Student: Our target is the large ribosomal subunit protein bL25 from Microthrixaceae, and this is its sequence: MSQQTETIPLTAQVRTETGSGAAIREREEGRIPGILYGLDKPPVPISVERSDLRQALATEHGENAMLTLTAGDETVPVIVKDMQRHPVRRNVTHLDLQRVSATQMITVVVPLYLVGTAKDVIAQGGMVERKLSNIKVKVRADSVPERIEADISGLSVGQSLQVKDLGLTSDIKVLTDGRKAVASAHLTRAAVVATNAAEGEGEAEDEAESEEDSD
The binder is a 63-residue minibinder, and this is its starting sequence: GLSKEEIKKLSPDEFADYLRENGLTPPNELDIFVKQSKMLARKYDVSLDDTMIALWKWRKENR

Computed backbone of the complex, before any changes:
Amino acid sequence: MSQQTETIPLTAQVRTETGSGAAIREREEGRIPGILYGLDKPPVPISVERSDLRQALATEHGENAMLTLTAGDETVPVIVKDMQRHPVRRNVTHLDLQRVSATQMITVVVPLYLVGTAKDVIAQGGMVERKLSNIKVKVRADSVPERIEADISGLSVGQSLQVKDLGLTSDIKVLTDGRKAVASAHLTRAAVVATNAAEGEGEAEDEAESEEDSD
Amino acid sequence: GLSKEEIKKLSPDEFADYLRENGLTPPNELDIFVKQSKMLARKYDVSLDDTMIALWKWRKENR
Repeated sequence: MSQQTETIPLTAQVRTETGSGAAIREREEGRIPGILYGLDKPPVPISVERSDLRQALATEHGENAMLTLTAGDETVPVIVKDMQRHPVRRNVTHLDLQRVSATQMITVVVPLYLVGTAKDVIAQGGMVERKLSNIKVKVRADSVPERIEADISGLSVGQSLQVKDLGLTSDIKVLTDGRKAVASAHLTRAAVVATNAAEGEGEAEDEAESEEDSD
Repeated sequence: GLSKEEIKKLSPDEFADYLRENGLTPPNELDIFVKQSKMLARKYDVSLDDTMIALWKWRKENR
């Protein structure tokens, strides 16, 4: 009963040396250098064990999780504000942690997942094309959604699902332009050919290659 | 404007004046502070950590 919202603990060391050489040394020792900032307090250079960061981010909350950071004498809730990754190996090379209070509104980028099946689109031989993979929102630090689900089941060919159509609760203030398309539905080239053949069936009677159709 | 070496030598007050004279708004909130720190770190090829620490110290001294 002791906690209502579980946060994931993360322990960091406060660094006394900064700069490129110190950062390389931290990484060689299996740590990720970073900087802790926020709540109008001085930035503090830190490092975290790579394995501890991986565990903290492997939860269902992913990179949007709120963590309880212990760095030196300070214990504070934080979010991962940014991560820099090696361009080839993709491992994390630097970490930004932002101190937050639970009620503080923060700006984060939240991934979009398309959910549902657009039956009408599939029946016509169309497909749904993803146009956005994430959106920028402003939310309370303790209520960051790990993902936003965009339901495509109601799409028809020729329609788009826009950011404004996502039906997000008022707790999530969308910063991405609401008119941007999240996904759109269109016919494939093969379906266009089949549709054209079906429309010409009055002249070519059966045995055209309509797949089916009927009328 | 000033060279990179000259900018690094500015006092806190001089750096604030330089930013103002060059149309840079002093950061008043965290997101702006972080964005400017990243921009300056890239512009002068200095680590982000050192840049944030320095910019924070300049602001504290310039109050």
How does the one sit on the other?

Tutor: In the model, helices 3 and 4 of the binder lie against a face of the target built mostly from strands and loops. On helix 3, Leu30 rests on the target's Tyr37, Gly38 and Gln98, and Val34 also meets Tyr37. Asp31 forms a salt bridge with the target's Lys81, and Lys38 does so with Asp82 and Asp96. On helix 4, Asp49 pairs with the target's Arg15 and hydrogen-bonds to His94, while Asp50 hydrogen-bonds to Thr18. Met52 covers Ile35, Tyr37 and Pro43, Ile53 sits on Pro45, and Trp56 spreads over Asp40, Lys41, Pro42 and Pro43. Both the structures and the effects on binding we discuss are computed, not measured in any experiment.

Student: Take S47M/L48F/K60E. Ser47, in the loop before helix 4, only grazes the target's Gly19. Leu48, at the start of that helix, lightly meets Gln84, His94 and Asp96, and Lys60, near its end, touches nothing. If we introduced these changes, should we expect the binder to improve?

Tutor: Yes, improvement is predicted, so all three changes join the parent sequence. Met47 now lies on the target's Gly19, Ser20 and Ala23, and Phe48 on Ile35 and His94. Glu60 still touches nothing. The likely reason is that larger, greasier side chains cover more of the target here, though the changes weren't separated.

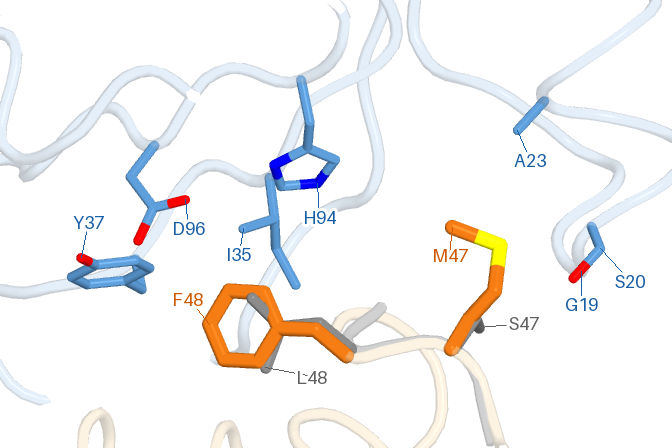
S47M/L48F in close-up, with the old side chains in gray, the new ones in orange and target residues including Gly19, Ala23, Ile35 and His94 in blue. Dashes in these pictures mark polar contacts in a single prediction; a bond that most other predictions lack is treated as absent in the text.

Student: Next is L30T/F48I/W56F. Leu30 lies on the target's Tyr37 and Gln98, Phe48 on Ile35 and His94, and Trp56 on the stretch from Asp40 to Pro43. Would this variant likely compromise the binder's hold on the target?

Tutor: Yes, the hold is predicted to weaken, so the parent sequence stays as it was. Thr30 and Phe56 keep their neighbors, and the binder's Phe33 even gains contact with the target's Pro43. Ile48, however, loses Ile35 and only brushes Gln84 and His94. The smaller, non-aromatic side chain at 48 may be the cost, but three changes came together.

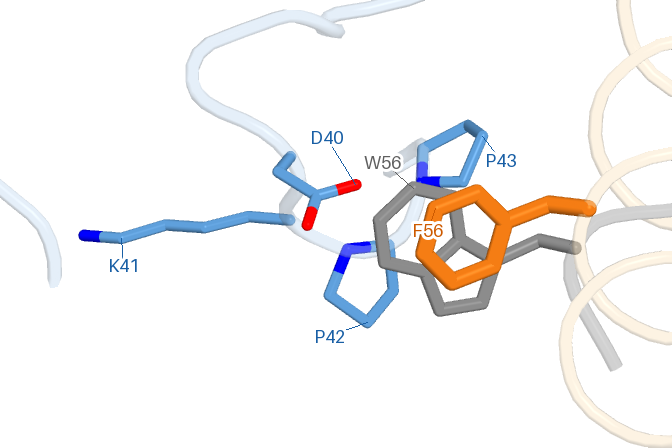
W56F in close-up, with the target's Asp40, Lys41, Pro42 and Pro43.

Student: Now N28D/E61R. Asn28 is in the loop before helix 3 and Glu61 is near the end of helix 4, and neither touches the target. Would that be a gain or a loss for binding?

Tutor: A gain, by prediction, and both changes are carried forward. Yet neither Asp28 nor Arg61 reaches the target, so the contacts don't explain it.

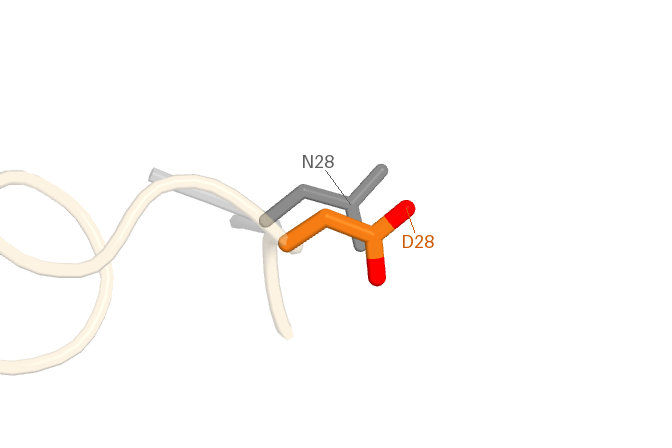
N28D in close-up, with no target residue near enough to be drawn.

Student: Consider K38Q/D49S/I53F. Lys38 bridges to the target's Asp82 and Asp96. Asp49 bridges to Arg15, hydrogen-bonds to His94 and lies against Ile35, while Ile53 rests on Ile35 and Pro45. Is this variant a poorer binder than the parent sequence?

Tutor: Yes, a far poorer binder is predicted, and the parent sequence stands. The model no longer places the binder with confidence, so no new contacts can be read. Glutamine and serine carry no charge, so losing the salt bridges at 38 and 49 probably hurts, but the share of each change is unknown.

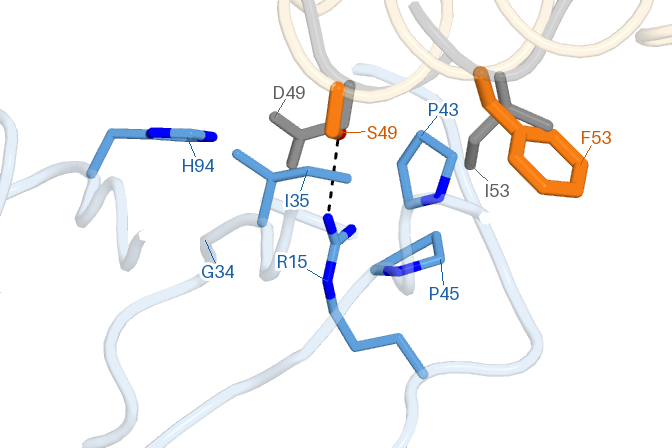
D49S/I53F in close-up, with target residues including Arg15, Ile35, Pro45 and His94.

Student: What about D31S/F48L/D50L? Asp31 bridges to the target's Lys81, and Phe48 lies on Ile35 and His94. Asp50 sits against Thr18 and hydrogen-bonds to the backbone of Gly19. Gain, loss or no change?

Tutor: A loss is predicted, and nothing is carried forward. Ser31 touches nothing on the target, Leu48 only skims His94 and Asp96, and Leu50 has just a slight contact with Thr18. One likely factor is that leucine's side chain can't form the hydrogen bond that Asp50 made, though the trio can't be untangled.

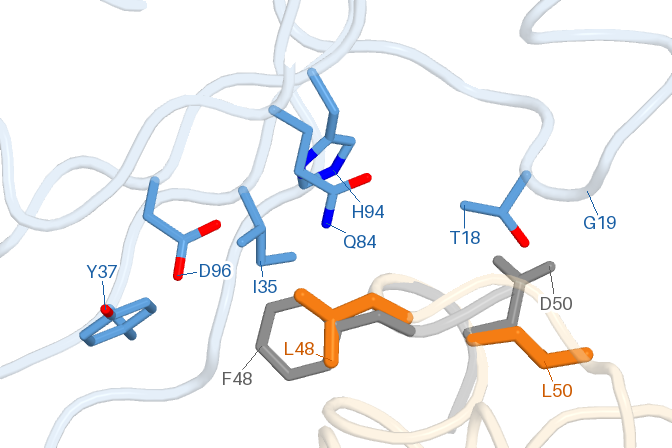
F48L/D50L in close-up, with target residues including Thr18, Gly19, Ile35 and His94.

Student: Then L30F/M47R/W56I. Leu30 meets the target's Tyr37, Gly38 and Gln98, Met47 meets Ala23, and Trp56 covers Asp40 through Pro43. Does the binder attach better than before?

Tutor: No, it is predicted to attach much less well, and the parent sequence is unchanged. The binder's placement becomes uncertain, so the new side chains can't be assigned neighbors. Isoleucine gives up the aromatic ring at 56, which phenylalanine kept in the earlier variant. That may matter, but Phe30 and Arg47 could equally be to blame.

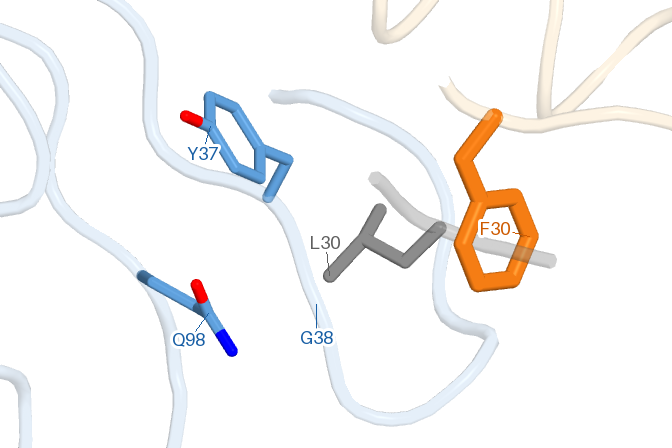
L30F laid onto the earlier design's pose, with the target's Tyr37, Gly38 and Gln98.

Student: Suppose we introduce V34E/I53A. Val34 rests on the target's Tyr37, and Ile53 on Ile35 and Pro45. Should we expect improvement?

Tutor: No, a steep decline is predicted, and neither change is kept. Again the model gives no trustworthy placement. Glutamate puts a charge where a small greasy side chain met Tyr37, and alanine is smaller than isoleucine. Either could contribute, and nothing here separates them.

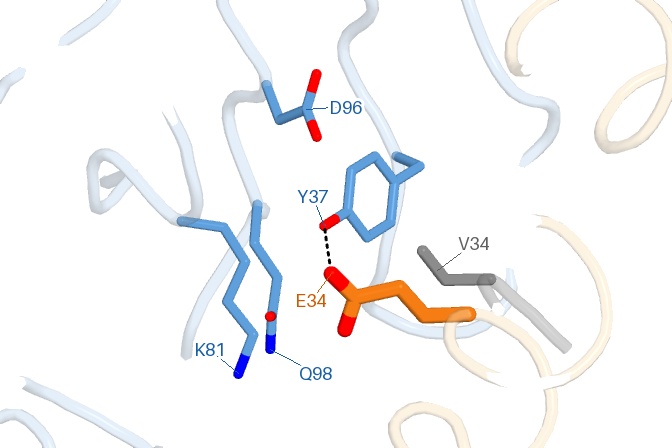
V34E in close-up, with the target's Tyr37, Lys81, Asp96 and Gln98.

Student: How about L30V/D49A? Leu30 touches the target's Tyr37, Gly38 and Gln98. Asp49 has its salt bridge with Arg15, its hydrogen bond to His94 and its contact with Ile35. Would the hold suffer?

Tutor: Yes, severely, according to the prediction, so the parent sequence remains. This time the pose is still clear. Val30 keeps only Tyr37, and Ala49 has just a faint contact with Ile35. Elsewhere, Met47 loses Ala23 and Asp50 loses its bond to Gly19. Alanine has no charge to offer Arg15, which probably counts, alongside the shorter side chain at 30.

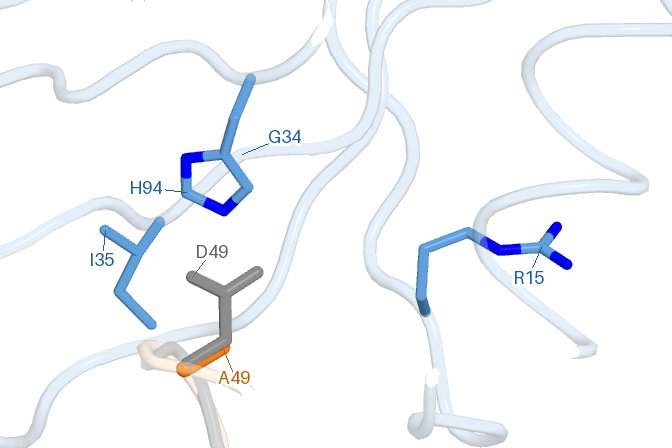
D49A in close-up, with the target's Arg15, Gly34, Ile35 and His94.

Student: Next, M52D/R59I. Met52 covers the target's Ile35, Tyr37 and Pro43, and Arg59, further along helix 4, bridges to Asp40. Gain or loss for binding?

Tutor: A large loss is predicted, and neither change is adopted. The binder can't be placed reliably. Aspartate brings a negative charge to a largely greasy patch, a plausible cause, while Ile59 also gives up the charge that paired with Asp40.

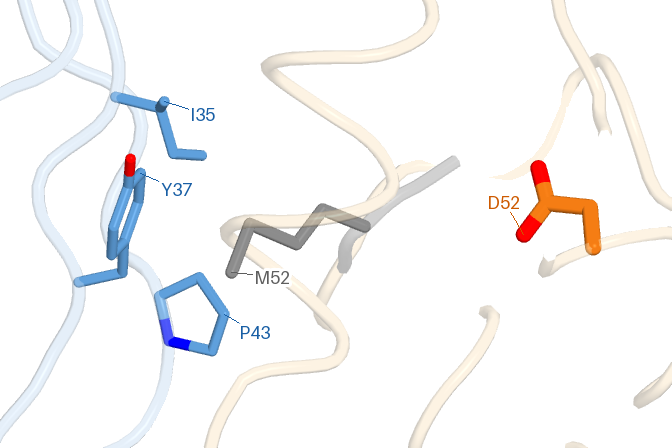
M52D laid onto the earlier design's pose, with the target's Ile35, Tyr37 and Pro43.

Student: And R59F/R63T? Arg59 and Arg63, the binder's last residue, each form a salt bridge with the target's Asp40. Is this a poorer binder than the parent sequence?

Tutor: Yes, a much poorer one is predicted, and the arginines stay. Neither Phe59 nor Thr63 makes a lasting contact with the target. Asp40 has probably lost the positive charges that balanced it, though we can't say which arginine matters more.

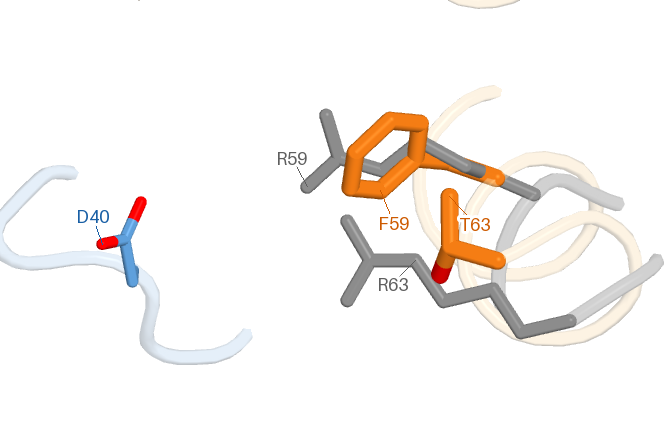
R59F/R63T in close-up, with the target's Asp40.

Student: Now V34K/K38R/F48Y. Val34 lies on the target's Tyr37, Lys38 bridges to Asp82 and Asp96, and Phe48 rests on Ile35 and His94. Gain, loss or no change?

Tutor: A loss is predicted, so none of these is carried forward. Lys34 stays on Tyr37 and adds a hydrogen bond, and Arg38 keeps both salt bridges. Tyr48 keeps His94 and hydrogen-bonds to Asp96, but leaves Ile35. Asp31 also loses Lys81, and Met52 loses Pro43. Tyrosine's added polarity may suit the spot by Ile35 less well, but that is only one candidate.

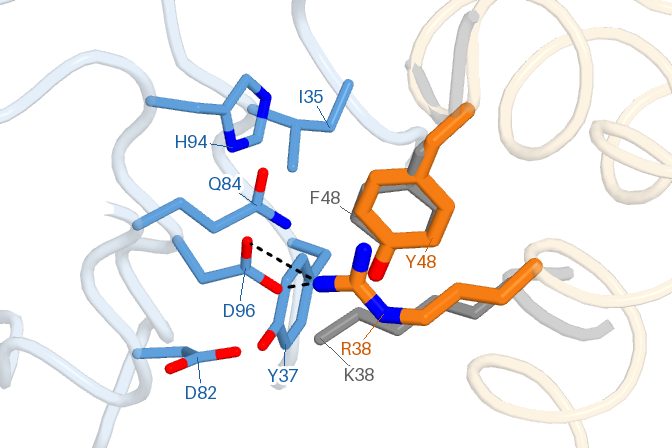
F48Y/K38R in close-up, with target residues including Ile35, Asp82, His94 and Asp96.

Student: Take L55F/W58L. Both residues are on helix 4, and neither touches the target. Does the binder attach better afterwards?

Tutor: Yes, better attachment is predicted, and both changes enter the parent sequence. Phe55 and Leu58 still don't touch the target. Asp50 gains a hydrogen bond to Thr18, but that alone hardly explains the gain.

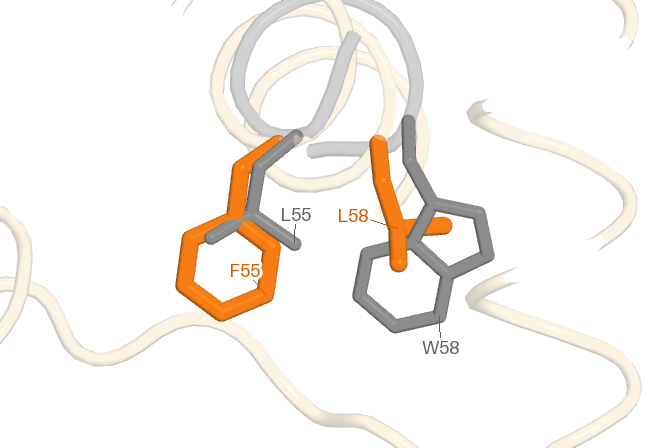
L55F/W58L in close-up, with no target residue near enough to be drawn.

Student: If we introduced D49E/R59Y, would the binder improve? Asp49 holds the target's Arg15 and His94 and touches Ile35, while Arg59 bridges to Asp40.

Tutor: No meaningful change is predicted, so the parent sequence is kept. Glu49 retains the salt bridge and the hydrogen bond, and also reaches Thr18 and Pro45. Tyr59 merely grazes Asp40, and Asp50 loses its bond to Gly19. Glutamate has the same charge as aspartate, which probably explains why position 49 still works.

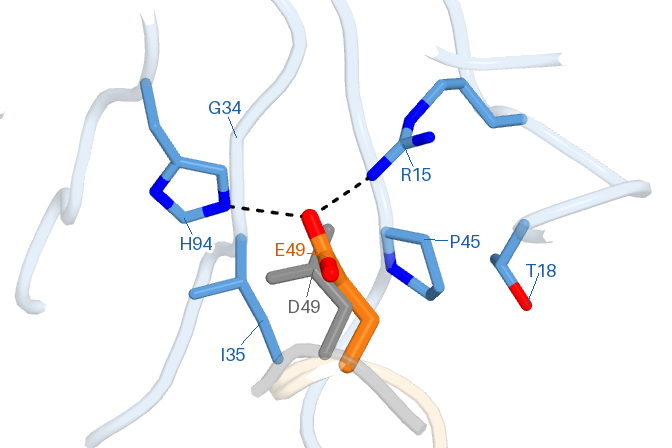
D49E in close-up, with target residues including Arg15, Thr18, Pro45 and His94.

Student: What of L30N/K38E/R63F? Leu30 meets the target's Tyr37, Gly38 and Gln98, Lys38 bridges to Asp82 and Asp96, and Arg63 to Asp40. Is the hold likely compromised?

Tutor: Yes, badly, by prediction, and the parent sequence stands. Asn30 hydrogen-bonds to Asp40 instead, Glu38 sits near Asp96, and Phe63 touches nothing. Asp31 loses Lys81, Phe48 loses His94 and Met52 loses Ile35. Negative charge facing negative charge at 38 is a likely contributor, though not an isolated one.

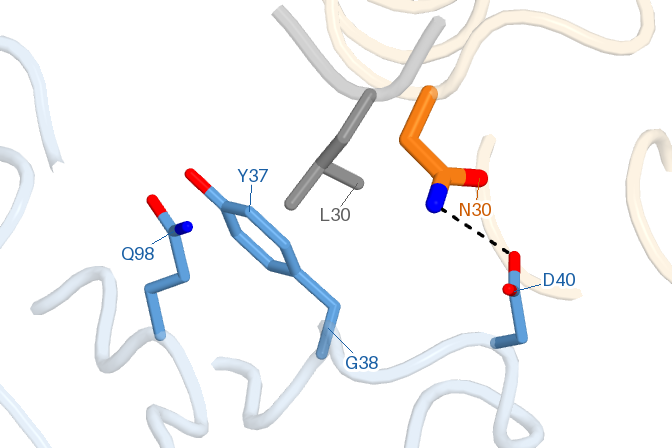
L30N in close-up, with the target's Tyr37, Gly38, Asp40 and Gln98.

Student: And D31A/V34T/W56F? Asp31 bridges to the target's Lys81, Val34 rests on Tyr37, and Trp56 covers Asp40 through Pro43. A gain or a loss?

Tutor: Neither one; binding is predicted to stay about the same, and the parent sequence is retained. Ala31 loses Lys81, but Thr34 and Phe56 keep their neighbors. Phe48 loses His94, Met52 loses Ile35, and Asp50 its bond to Gly19. Phenylalanine is still aromatic, which may be why position 56 copes.

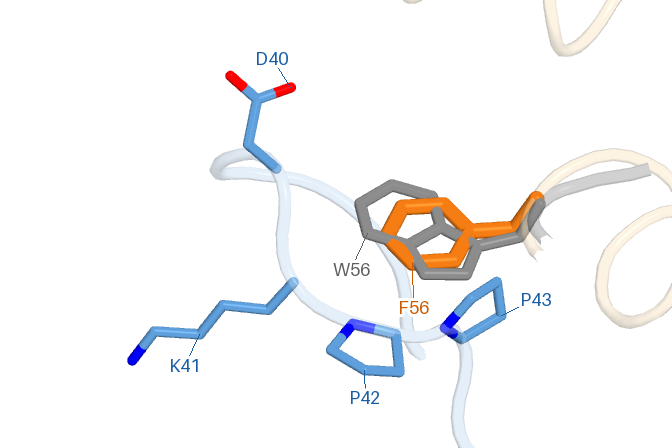
W56F in close-up, with the target's Asp40, Lys41, Pro42 and Pro43.

Student: Which sequence is the overall best, then?

Tutor: The parent sequence as it stood after L55F/W58L, predicted to bind far better than the start. It carries S47M, L48F, K60E, N28D, E61R, L55F and W58L: GLSKEEIKKLSPDEFADYLRENGLTPPDELDIFVKQSKMLARKYDVMFDDTMIAFWKLRERNR

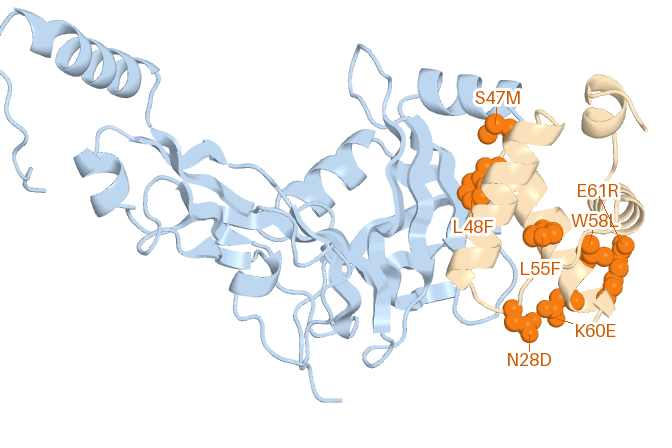
The whole final complex, with the target in pale blue, the binder in pale orange and the side chains that differ from the start as orange spheres.

Student: So what does this target want from a binder?

Tutor: The predictions favor a greasy center with charges matched around it. Leucine looks best at 30, since every variant replacing it fared worse, and phenylalanine at 48, where leucine, isoleucine and tyrosine all appeared in weaker variants. Position 52 seems to want a greasy side chain, not an acid, and 53 is safest as isoleucine. Position 34 tolerates valine or threonine, while charged residues there came with losses. Position 56 favors an aromatic, and methionine suits 47.

For charge, keep an acid at 49 for the target's Arg15, a positive residue at 38 for Asp82 and Asp96, and arginine at 59 or 63 for Asp40. Losing both arginines went with a large decline, while Tyr59 was tolerated beside Glu49. Aspartate at 50 is the safer choice, but the salt bridge from 31 to Lys81 looks dispensable. Avoid acids facing the target's aspartates. Most changes came in groups, so these are leanings, and the gains from residues that never touch the target remain unexplained.